# Side-chain requirements of a nanobody against a DUF4178 protein

The nanobody covers a surface of β-strands and adjoining loops on a DUF4178 domain-containing protein from Peptoniphilus. Aromatic side chains lie exposed on the strands, among charged residues that are mostly acidic.

Target sequence: MTNFTRKKAPDQRFSLHDARIIAMERRGDDLFLKTDYGYADIEKNDGVNGDLLITGVSFDDSYVYMIDFGRVENIGRFSGEKMTLEDFLPRFEESAAIEIYSEYDGFRSYYVNGFYWLGEEVKEMTMDFYFTGSVEYVVYE

Starting nanobody: DVQLQASGGGSVQAGGSLRLSCVASQNIDDFYLLGWYRQVPGSQRERVALITSRQISYAGSVEGRFTISRDNAKNSIYLQMNNLKPEDSAVYYCRALAGGDYWGQGTQVTVSS

Structure prediction before any mutation:
Amino acid sequence: MTNFTRKKAPDQRFSLHDARIIAMERRGDDLFLKTDYGYADIEKNDGVNGDLLITGVSFDDSYVYMIDFGRVENIGRFSGEKMTLEDFLPRFEESAAIEIYSEYDGFRSYYVNGFYWLGEEVKEMTMDFYFTGSVEYVVYE
Amino acid sequence: DVQLQASGGGSVQAGGSLRLSCVASQNIDDFYLLGWYRQVPGSQRERVALITSRQISYAGSVEGRFTISRDNAKNSIYLQMNNLKPEDSAVYYCRALAGGDYWGQGTQVTVSS
């Protein structure tokens, strides 16, 4: 098991694109995101088994946005739910999965865009993690 | 910038079939989401069918009757609509999500009882 810290740089070694988050676990001030089958290792041009760890997370100042376009107004306004990460965690269904399509970095923020799947139902999703530590790719050999 | 051109709408009797097409102005191989939505005037736009890189989703009201598909060689997305009902009458919009969020102009489907 080897941890690789995510850099605030455009050329990352690992990518969560097409990765599938199946569980989120609070560990004190840290958040562990369990993947189904890991993510891409760009250096090896191949997949690797791994999970994600975010350290020093503020569960009150991190947010989850869930979008159901069929319930929005026709004028393009946002319609959906905004909740704290603390409120979201118990709502993450055991049979659900988050299909990731992009990651972004901000000042002390890490953003993950994806699709929240529950059976055949889907919502668009953004997770906004505010943290004081690091984002770690936890790679298993 | 991606442009989407929807077509294939029309009028049919209940129980009939239609096939909607949507052609993109560029290659669609790596788009995050392709889909069909519909809207009746005065109502919210609703999801009908979606394709992501990993899964396909249908609204419960159309499952078993509608089939979404794609043809990457033709930069096209399709919606096969079978056993149409009057409540399927709407403007149907195709959507593509990539670096941006793109919508077609819509195509009218009208189902007579």

All structures and binding outcomes described here are computational estimates, and none has been measured. Residues are numbered sequentially along each chain rather than by an antibody scheme. In the starting model, binder residues Y32 and L33 (CDR1), T52 (CDR2) and L97 (CDR3) together cover target Y101, F115 and W117. CDR2 hydrogen-bonds to target D18, E99 and E120, while binder R47 and R95 form salt bridges with target E121 and E124, respectively. Each candidate is built from, and compared with, the running best, initially this design.

## 1. R54E+S57L

With R54E+S57L, predicted affinity is lower. In the starting CDR2, R54 hydrogen-bonds to target D18, Y37 and E99, while S57 lies against target W117 and bonds to the E120 backbone. The candidate cannot be placed reliably, so its contacts are unknown. An added acid near target carboxylates and the loss of a small polar residue are both plausible causes.

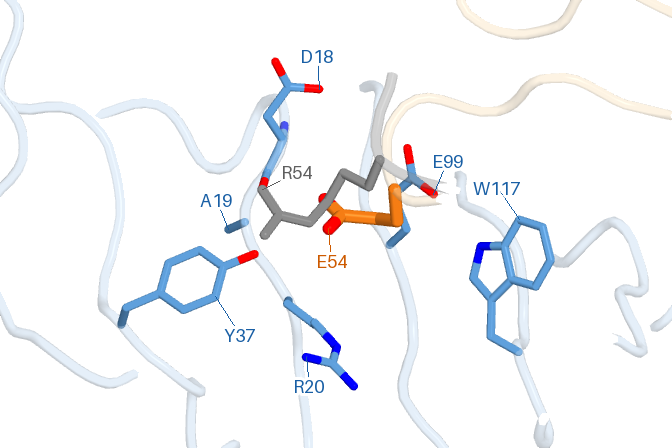
R54E overlaid on the earlier pose, with the old side chain gray, the new one orange and target residues, including D18, Y37 and E99, blue. Here and below, any dashes link polar atoms that lie close in one sampled model; a bond that most other predictions lack is treated as absent in the text.

## 2. A98G

The modelled interaction gets weaker with A98G. This CDR3 alanine has no consistent target partner, and the candidate's pose is uncertain, so contacts do not explain the result. Glycine may make the loop too flexible.

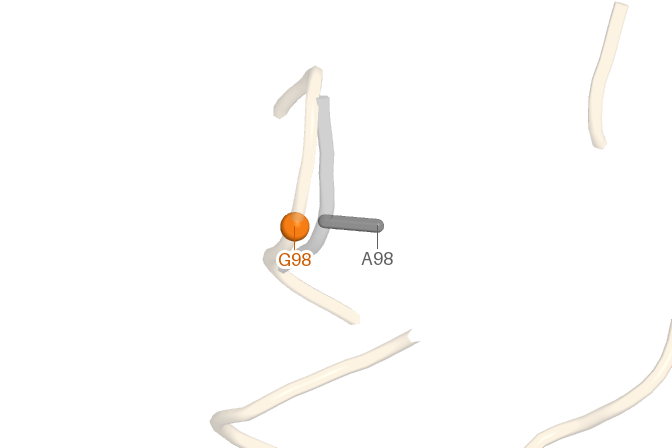
A98G overlaid on the earlier pose, with no target residue near enough to draw.

## 3. S53H

S53H increases predicted affinity and becomes the running best. The CDR2 serine hydrogen-bonds to target D18 and E99. Histidine keeps the D18 bond and the backbone bond to E99, gives up the side-chain bond to E99, and rests against D18. Nearby, binder Q55 gains a bond to the target G119 backbone.

The larger polar ring may cover the aspartate better while still satisfying it. The gains apparently outweigh two further losses: binder R54 parts from target Y37, and the binder's own Y37 from target F69.

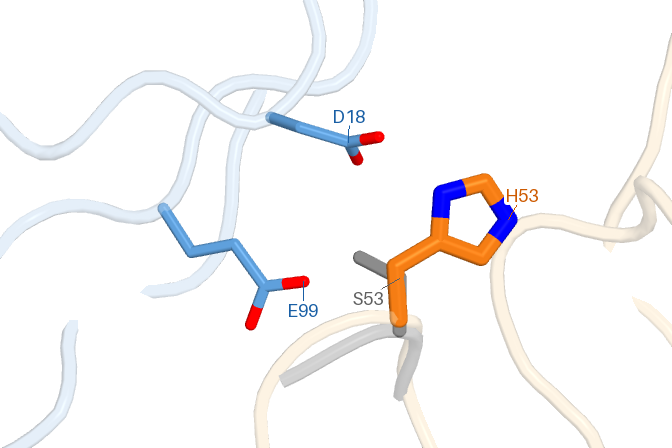
S53H beside target D18 and E99.

## 4. Q55G

Predicted affinity is higher with Q55G, which joins S53H in the running best. The CDR2 glutamine lies on target W117 and bonds to the G119 backbone, whereas glycine only grazes W117. Binder R54 also comes close to the like-charged target R20. These contacts do not account for the gain; glycine may allow a more comfortable backbone turn.

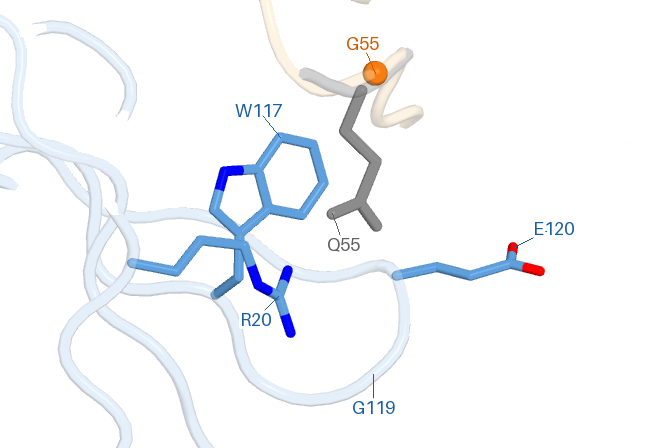
Q55G with target R20, W117, G119 and E120.

## 5. R95L

Predicted affinity decreases with R95L. The CDR3 arginine forms a salt bridge with target E124, but leucine finds no lasting partner. Binder S57 also loses contact with target V122, and binder L97 with target Y101, although binder L33 gains one with target F69. The charge pair probably helps to seat the surrounding interface.

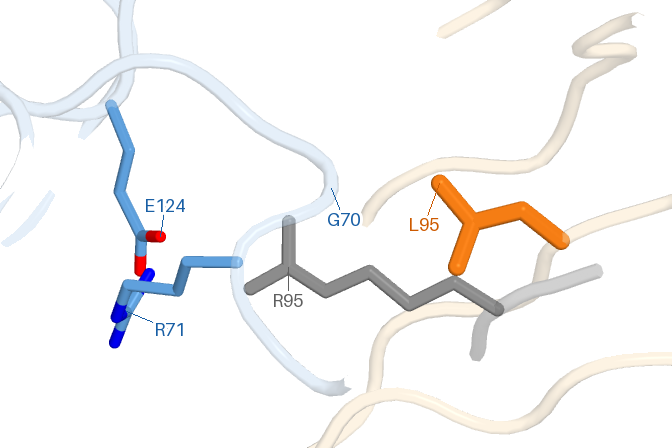
R95L with target G70, R71 and E124.

## 6. L97S

L97S makes the modelled interaction much weaker. Leucine in CDR3 sits against the rings of target Y101 and F115, and the serine candidate has no dependable pose. A short, polar side chain probably leaves this hydrophobic patch poorly covered.

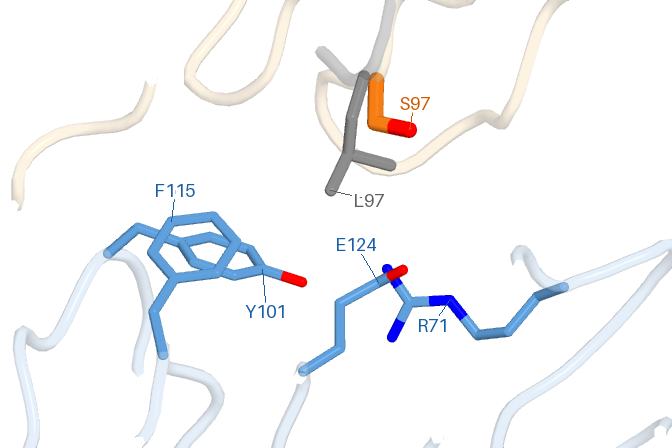
L97S overlaid on the earlier pose, near target Y101 and F115.

## 7. R54Q

For R54Q, predicted affinity is far lower. In the running best, R54 lies along target R20 and E99, makes a backbone bond to E99, and again shows a bond to target Y37. Glutamine removes the like charge beside R20, yet no clear binding geometry emerges. Any electrostatic relief seems insufficient to replace what arginine contributes here.

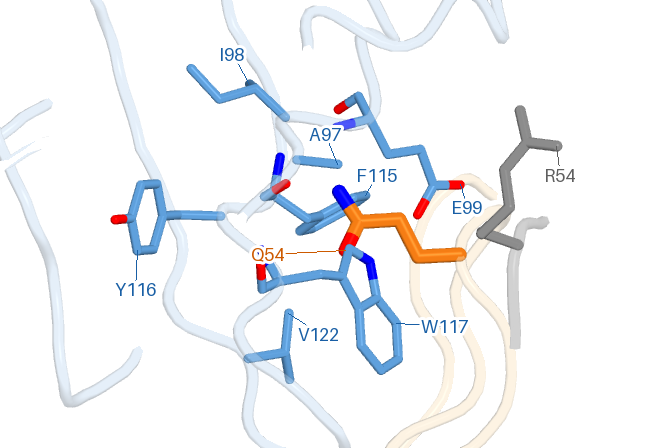
R54Q overlaid on the earlier pose, near target E99, F115 and W117.

## 8. L97E

Predicted affinity decreases sharply with L97E. A carboxylate replaces the leucine that covers target Y101 and F115, and the resulting contacts cannot be assigned. Burying a charge against these rings would be costly, and nearby target E124 may add repulsion.

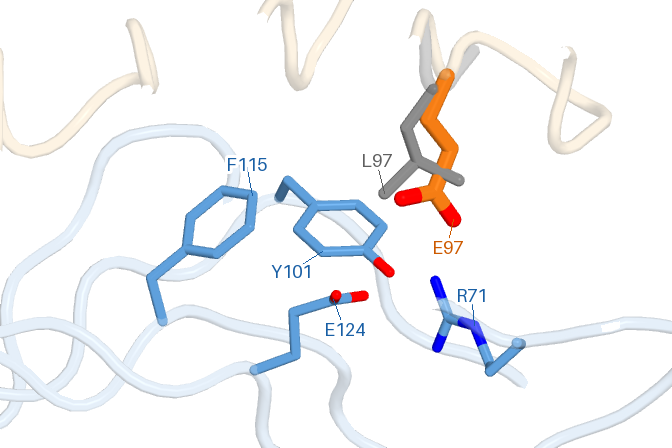
L97E overlaid on the earlier pose, near target Y101, F115 and E124.

## 9. Y32L

With Y32L, the modelled interaction gets much weaker. The CDR1 tyrosine spans target H17, Y101 and F115, while the leucine candidate has no trustworthy placement. Leucine is hydrophobic but shorter and branched, so it may be unable to meet all three rings.

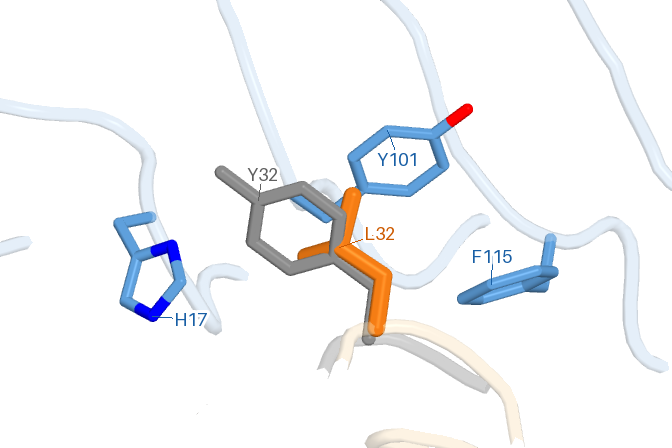
Y32L overlaid on the earlier pose, near target H17, Y101 and F115.

## 10. D101Q

D101Q gives a far lower predicted affinity. Binder D101, in CDR3, only brushes target G70 and R71, and the candidate's pose is unresolved. Such light contact does not explain so large a loss. The aspartate may offer longer-range attraction to R71 or help to shape its own loop.

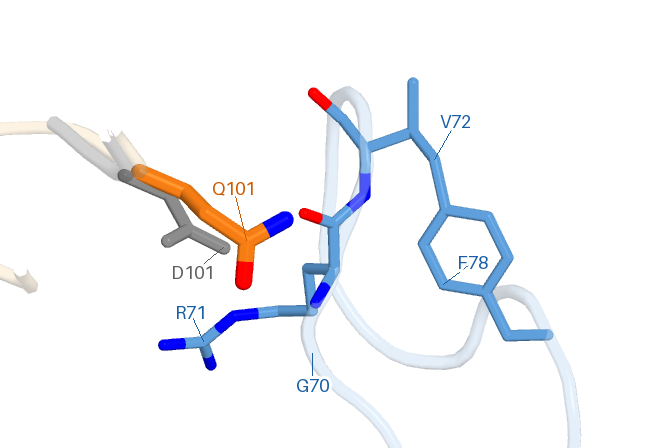
D101Q overlaid on the earlier pose, near target G70, R71 and V72.

## 11. Y32F+R54T

Predicted affinity decreases greatly with Y32F+R54T. Phenylalanine keeps the ring that meets target H17, Y101 and F115 but lacks the hydroxyl, while threonine lacks arginine's reach toward target R20 and Y37. The new contacts are uncertain, and the loss cannot be assigned to either substitution alone.

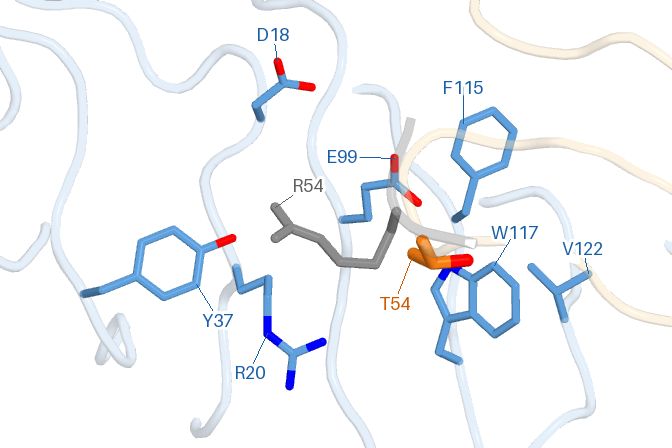
R54T overlaid on the earlier pose, near target R20, Y37 and E99.

## 12. L97I

L97I leaves predicted affinity about the same, and the running best retains leucine. Isoleucine keeps the contact with target Y101 but not F115, and binder R54 loses its packing against target E99. Set beside serine and glutamate, this suggests that hydrophobic bulk matters more at position 97 than exact shape.

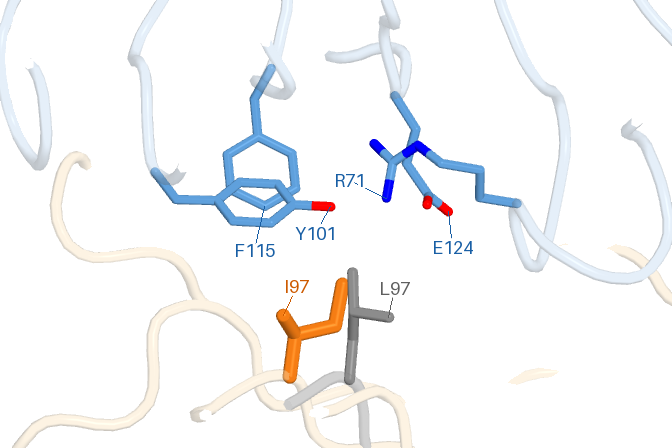
L97I with target R71, Y101, F115 and E124.

## 13. S57A

The modelled interaction becomes far weaker with S57A. Serine fits against target W117 and V122 and hydrogen-bonds to the E120 backbone; with alanine, the binder cannot be positioned with confidence. Because only the hydroxyl is removed, that bond is probably an important anchor for CDR2.

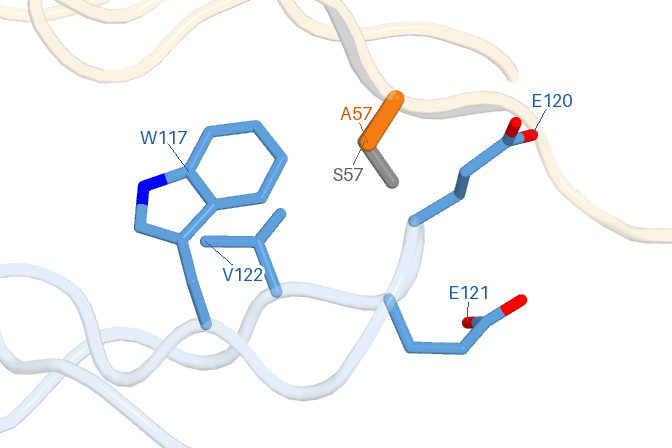
S57A overlaid on the earlier pose, near target W117, E120 and V122.

## 14. S57F

Predicted affinity is much lower with S57F. A ring might seem suited to target W117 and V122, but it cannot reproduce serine's bond to the E120 backbone and may crowd the site. No reliable pose is available to check this. Both single substitutions, consistent with the pair containing S57L, point to a preference for a small hydrogen-bonding residue.

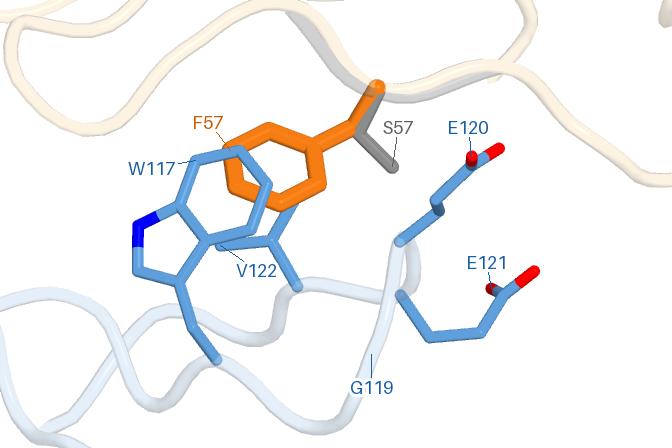
S57F overlaid on the earlier pose, near target W117, E120 and V122.

## 15. R54Y+G99E

The modelled interaction gets stronger with R54Y+G99E, and both substitutions enter the running best. Tyrosine preserves arginine's packing against target R20 and E99 and its backbone bond to E99. It loses the bond to target Y37, but reaches W117 and replaces the like-charge pairing at R20 with a hydrogen bond. Binder L50 also gains contact with target V122.

In CDR3, binder position 99 has no persistent target contact as either glycine or glutamate. The visible changes thus center on position 54, but the pair does not establish which substitution produces the gain.

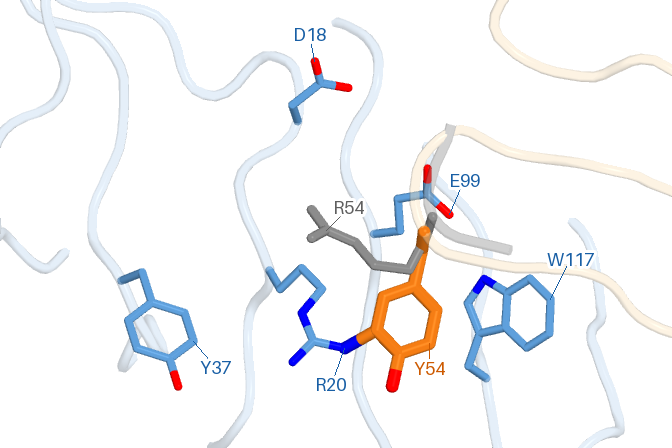
R54Y with target D18, R20, Y37, E99 and W117.

## 16. T52W

T52W decreases predicted affinity steeply. The CDR2 threonine both hydrogen-bonds to target E99 and nestles against F115 and W117. The tryptophan candidate yields no well-defined complex, probably because its indole is too large for this space and cannot stand in for the hydroxyl.

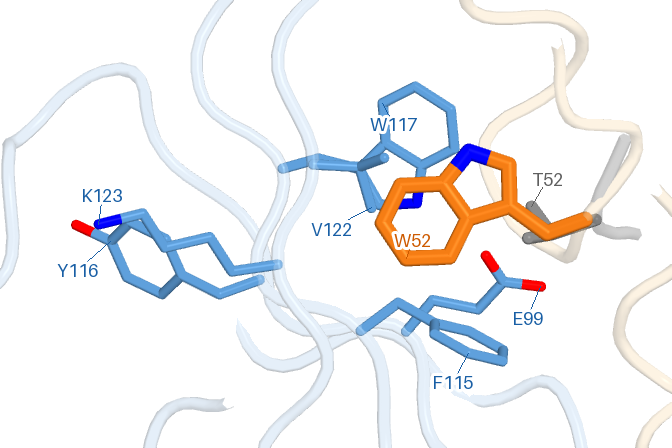
T52W overlaid on the earlier pose, near target E99, F115 and W117.

## 17. Y54T

Predicted affinity is essentially unchanged by Y54T, so tyrosine stays. Threonine loses the contacts with target R20 but keeps the W117 contact and the backbone bond to target E99, where a side-chain bond replaces tyrosine's packing. Binder L50 parts from target V122. The new bond may offset these losses. An aromatic ring therefore appears dispensable here, and the poor result of Y32F+R54T may reflect Y32F or the absence of G99E.

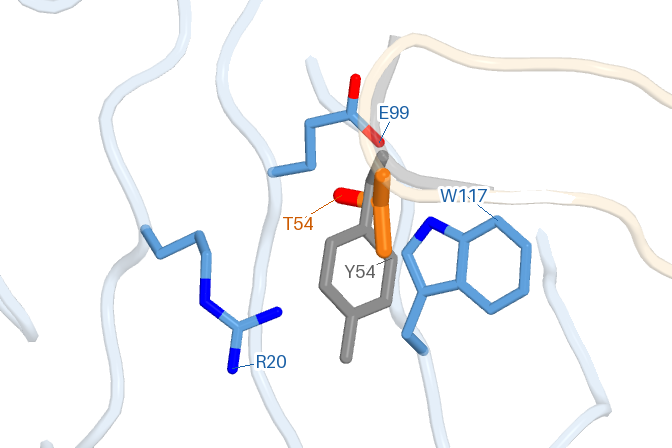
Y54T with target R20, E99 and W117.

## The resulting design and the target's preferences

The best design overall is candidate 15, which carries S53H+R54Y+Q55G+G99E. Its predicted affinity is far higher than that of the starting nanobody, and its interface is modelled with confidence.

Final sequence: DVQLQASGGGSVQAGGSLRLSCVASQNIDDFYLLGWYRQVPGSQRERVALITHYGISYAGSVEGRFTISRDNAKNSIYLQMNNLKPEDSAVYYCRALAEGDYWGQGTQVTVSS

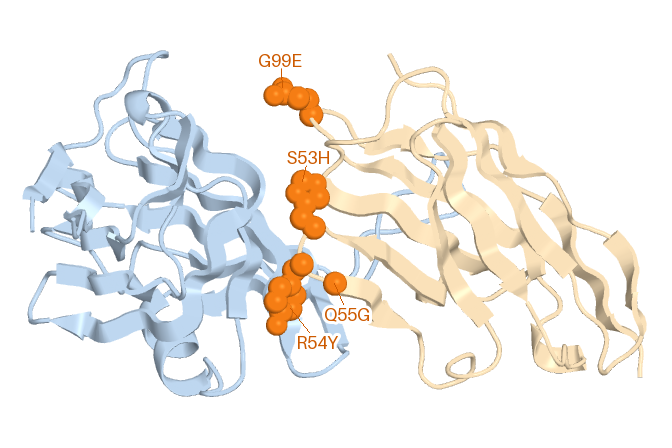
The final complex, with the target pale blue, the binder pale orange and side chains that differ from the start as orange spheres.

The predictions favor a binder that covers target Y101 and F115 with tyrosine at position 32 and leucine or isoleucine at 97. Around this patch, they favor binder R95 opposite target E124 and, for less clear reasons, retention of binder A98 and D101. In the final model, framework R47 pairs with target E121, and framework R45, Y93 and W103 meet the target loop from G70 to I75, although no candidate tests these contacts.

In CDR2, the predictions favor small hydroxyl-bearing residues: threonine at 52 for target E99 and serine at 57 for the target E120 backbone. Histidine at 53 suits target D18, and glycine is preferred to glutamine at 55. With glutamate at binder position 99, position 54 accepts tyrosine or threonine, each combining a hydrogen bond with contact on target W117. The changes they disfavor are great bulk at 52, glutamine at 54, loss of the hydroxyl at 57, leucine at 32 or 95, and a polar or acidic side chain at 97.